The binder covers a largely hydrophobic stretch of β-sheet on a glyoxalase from Bacillales, along with the helices and loops that border it. It is a 79-residue minibinder whose second helix makes most of the contact, supported by its first. All structures and binding changes described here are computational predictions rather than experimental observations.

Target sequence: MNITDHFIPVFASNLESAVAHYEKITGKPSDRQWAIPEAELQLATVYPYVIVSGTEQALELAKNLRSVVYVDSMTELKAILATEGASIVRDQHGPVGPSIFVEHPDGTFIEYVEPQGP

Starting binder sequence: LQPYIDAAFAVYKEIKAEIDEVERQIAEAEGKDPKRLARLEYALRVLKMAAIFTFIEIAYVFRRHGQRQQRRRLGLPPN

Each design makes one change in the binder and is compared with the baseline, the best design up to that point.

What does T54→S do in the middle of helix 2?

Result: The predicted effect is neutral. Threonine rests against target P95, which serine, lacking the methyl group, only grazes. That contact seems to count for little here, and the baseline keeps T54.

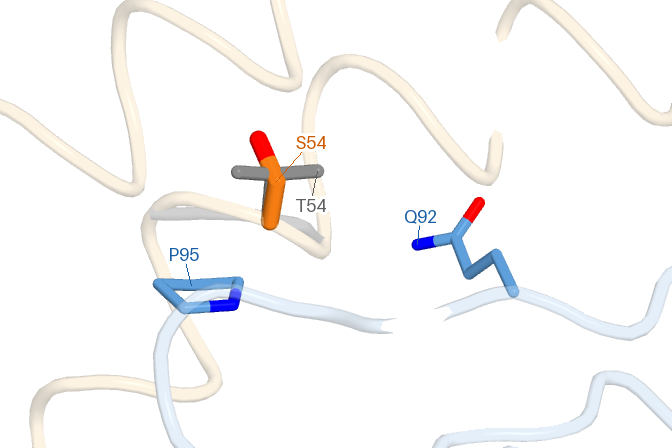
T54→S near target Q92 and P95, with the old side chain gray, the new one orange and target residues blue. These views use one predicted model apiece and draw its polar contacts as dashes; the discussion ignores those that don't recur across predictions.

How does Y4→M fare early in helix 1?

Result: Predicted binding is about the same, so Y4 stays. The tyrosine lies against target P118, whereas methionine only brushes target P95 and V96. The ring's contact with the end of the target chain appears dispensable.

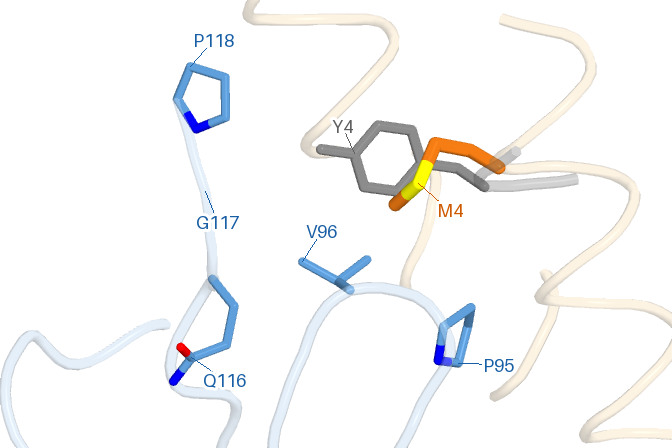
Y4→M beside target P95, V96 and P118.

What happens with F62→Y in helix 2?

Result: This design is a comparable predicted binder, and F62 remains. Either ring sits against target R32 and W34. Neighbouring contacts shift, but the added hydroxyl brings no evident benefit.

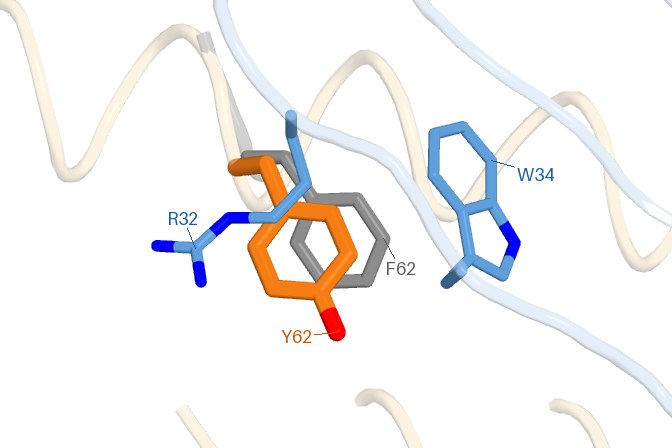
F62→Y with target R32 and W34.

And Y60→M, nearby on the same helix?

Result: The predicted effect is negligible. Methionine preserves the contacts with target Y70 and P115 while losing target D5, suggesting that a flexible nonpolar chain can stand in for the ring. The baseline is unchanged.

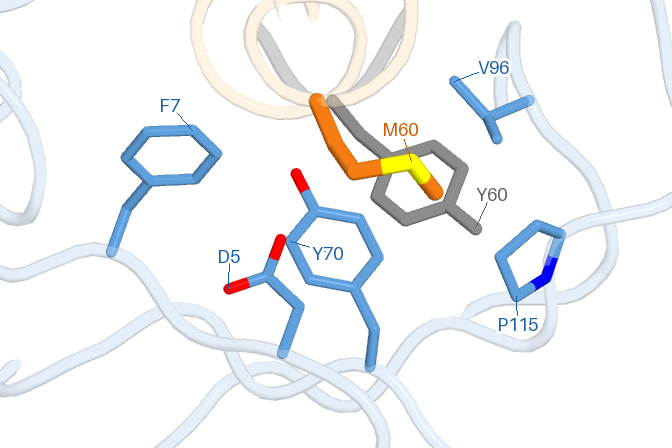
Y60→M among target D5, Y70 and P115.

What comes of A50→F in helix 2?

Result: The predicted effect is negative, so A50 stays. Alanine touches target F101, and phenylalanine also reaches target V89, R90 and F109. However, binder Y42 and V46 lose their contacts with those same added partners, so the ring probably displaces its neighbours.

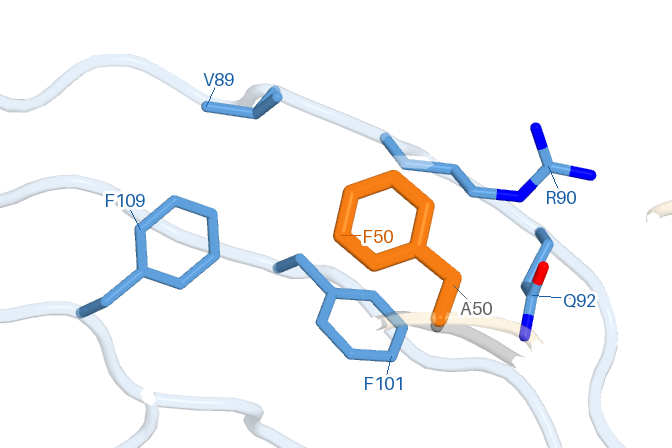
A50→F facing target V89, R90, F101 and F109.

How does Y42→H compare, earlier in helix 2?

Result: Predicted binding holds about level. Tyrosine lies against target V89 and F109 and hydrogen-bonds to target E103, while the smaller histidine hardly reaches them. The contacts do not explain why this loss is tolerated. Y42 is retained.

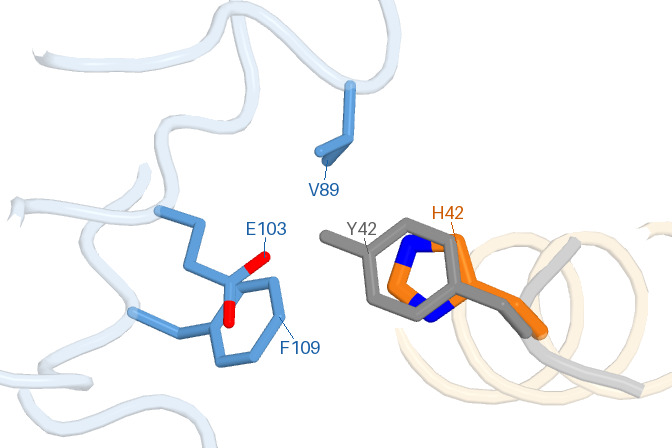
Y42→H near target V89, E103 and F109.

What does K48→V do in helix 2?

Result: It gives a better predicted binder and becomes the baseline. Both side chains touch L61 in a target helix, but a compact, uncharged valine may suit that leucine better than lysine does. Binder M49 also gains contact with target A62, and binder F55 with target L41, although binder E57 loses a backbone hydrogen bond with target Y70.

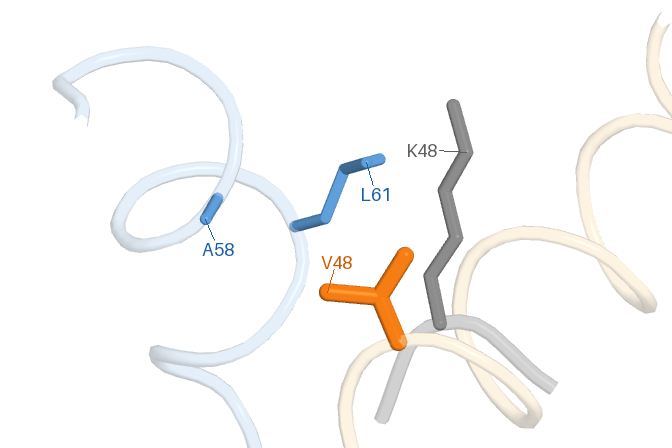
K48→V beside target A58 and L61.

What follows from I15→W in helix 1?

Result: The predicted effect is strongly negative, and I15 stays. Isoleucine just skims target R90 and Q92, while tryptophan presses against both. Binder Y4, V11 and Y42 lose contact with target P118, G94 and V89, respectively, as though the bulky ring wedges the binder out of position.

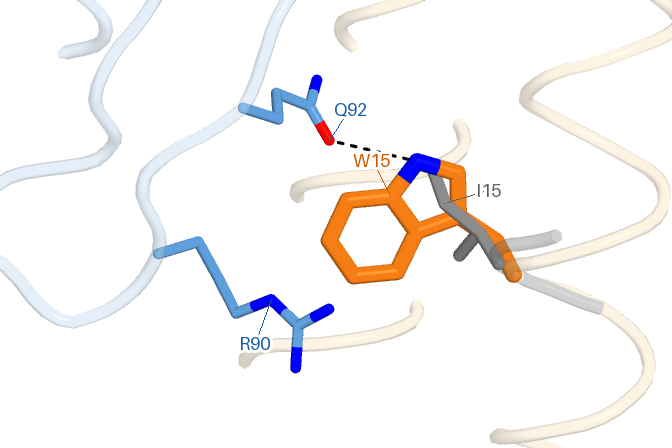
I15→W with target R90 and Q92.

How about F9→L, also in helix 1?

Result: The design is neither a better nor a poorer predicted binder, so F9 remains. Phenylalanine spans target I36 and E38, while leucine reaches only E38. With other contacts both gained and lost, a smaller hydrophobic residue seems adequate.

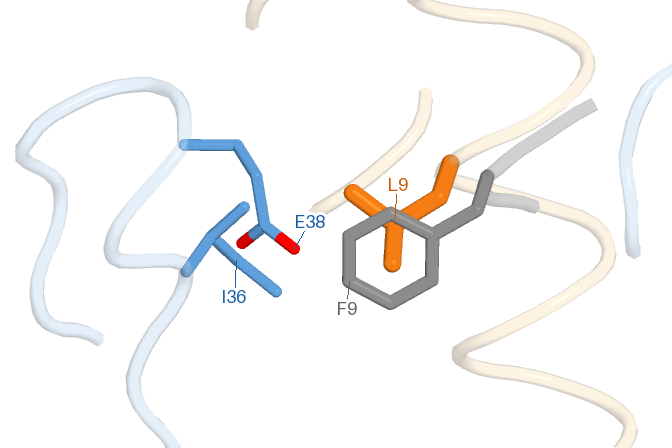
F9→L next to target I36 and E38.

What is the effect of I58→R in helix 2?

Result: There is little predicted change. In this baseline, isoleucine scarcely meets target W34, whereas the longer arginine lies against it. Losses elsewhere, including binder T54's contact with target P95, may offset that gain. The change is not carried forward.

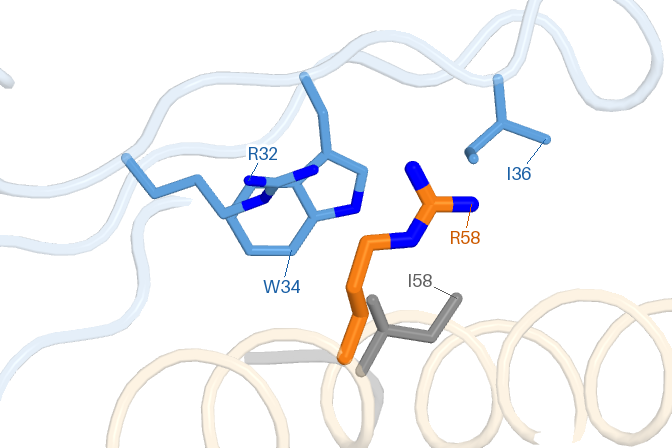
I58→R near target R32, W34 and I36.

How does R63→N fare, further along helix 2?

Result: This is a poorer predicted binder, so R63 is kept. The baseline's arginine forms a salt bridge with target D5 and touches target Y47. Asparagine touches target F7 and Y47 but has no charge to pair with the aspartate, which may account for the decline.

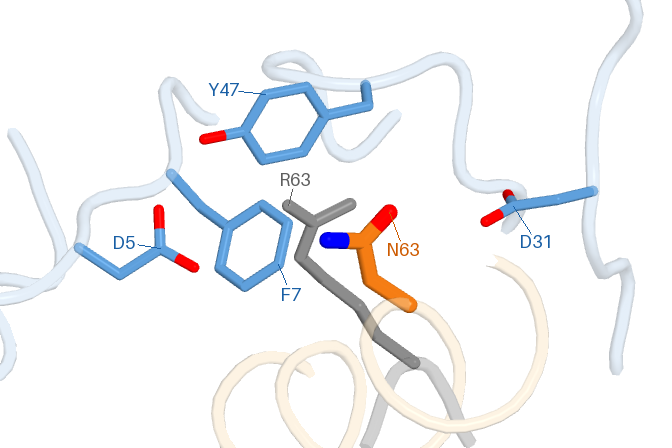
R63→N among target D5, F7 and Y47.

What happens with F53→G at the centre of helix 2?

Result: The predicted effect is positive, and G53 joins V48 in the baseline. Phenylalanine contacts target P9, L65, V68, F101 and E111, while glycine makes only glancing contact. In exchange, binder I56 reaches target P9 and V68, and binder T54 hydrogen-bonds to target Q92. Glycine usually destabilizes helices, but removing the ring may let this one settle more snugly against the sheet.

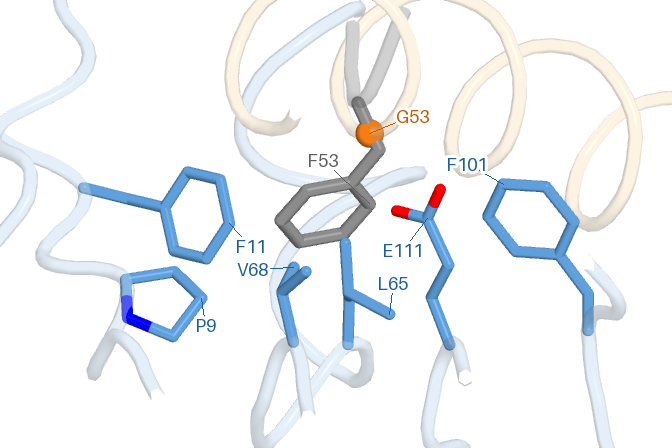
F53→G facing target P9, L65, V68, F101 and E111.

And E57→W, one helical turn later?

Result: The predicted effect is neutral, and E57 stays. Glutamate has hydrogen bonds with target S99 and, through backbone, Y70, but sits near the like charge of target E111. Tryptophan instead hydrogen-bonds to E111 and lies along target Q92 and G94 to V96. Relief of repulsion may be balanced by lost interactions, including those of binder I52 with target L41 and A62.

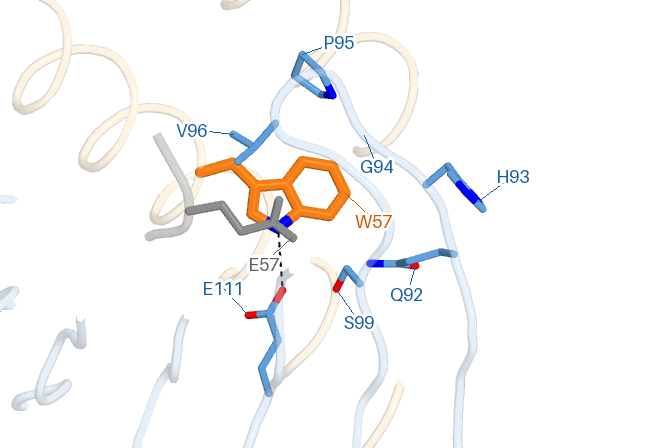
E57→W with target Q92, P95, V96, S99 and E111.

What does A50→W do in helix 2?

Result: It makes a poorer predicted binder, leaving A50 in place. Tryptophan extends beyond target F101 to R90, Q92, S99 and I100, while binder F9, V11 and Y12 lose contacts. As with phenylalanine here, a large ring seems to unsettle the fit elsewhere.

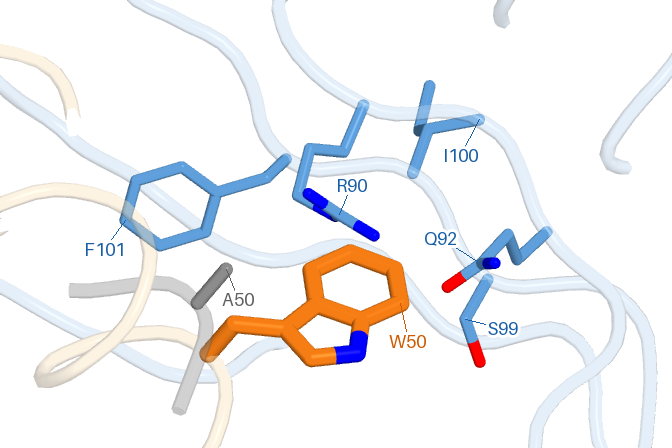
A50→W among target R90, Q92, S99, I100 and F101.

How does E18→W compare in helix 1?

Result: Predicted binding is essentially unchanged. Glutamate's salt bridge with target R90 disappears, and tryptophan finds no lasting partner. Binder I15 now touches that arginine, which may partly compensate. The baseline keeps E18.

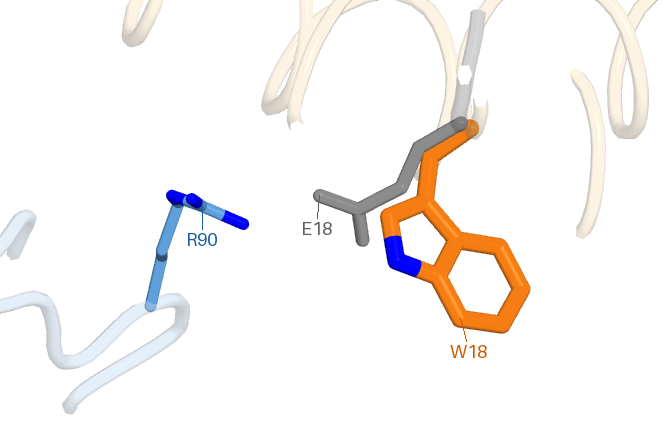
E18→W near target R90.

What comes of M49→F in helix 2?

Result: The predicted effect is negative, so M49 remains. Methionine nestles among target A62, N64, L65 and F109. Phenylalanine keeps these and adds target F101, but binder F9, Y12 and V48 lose target E38, A39 and A58, respectively. The rigid ring probably adapts less well to this site than a flexible chain.

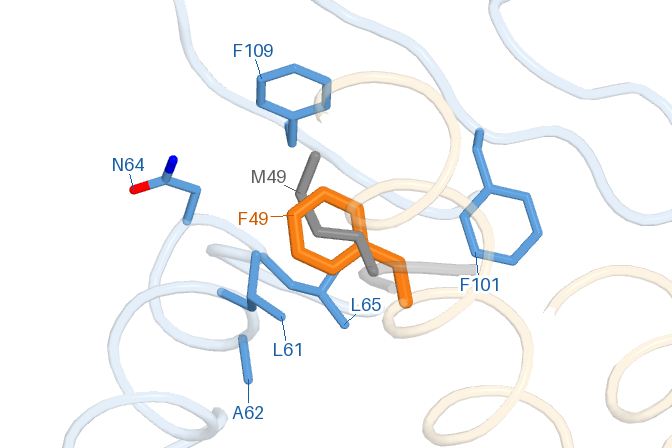
M49→F beside target A62, N64, L65, F101 and F109.

Which design ranks highest overall?

The design carrying K48→V/F53→G does. It is a far better predicted binder than the start, and its interface is modelled with confidence.

Its sequence: LQPYIDAAFAVYKEIKAEIDEVERQIAEAEGKDPKRLARLEYALRVLVMAAIGTFIEIAYVFRRHGQRQQRRRLGLPPN

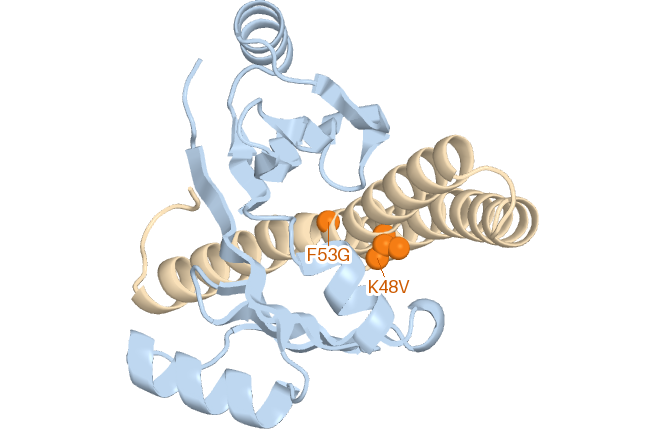
The final complex, with the target pale blue, the binder pale orange and the side chains that differ from the start as orange spheres.

What does this target want from a binder?

The predictions favor a closely seated, largely hydrophobic helix. Binder M49, A50, I52, F55 and I56 form the centre of the interface, covering target residues such as P9, F11, L41, L65, V68 and F101. The preferred binder residues are a compact nonpolar valine at 48, flexible methionine at 49, small alanine at 50 and glycine rather than phenylalanine at 53. Arginine is favored over asparagine at binder position 63, although its salt bridge with target D5 is absent from the final model.

Binder positions 4, 9, 18, 42, 54, 57, 58, 60 and 62 each tolerate the one alternative tried, without predicted gain. The predictions argue against aromatic bulk at binder positions 49, 50 and 53, and especially against tryptophan at 15. At each, a ring touches more of the target, yet other binder residues lose contacts and predicted binding is poorer.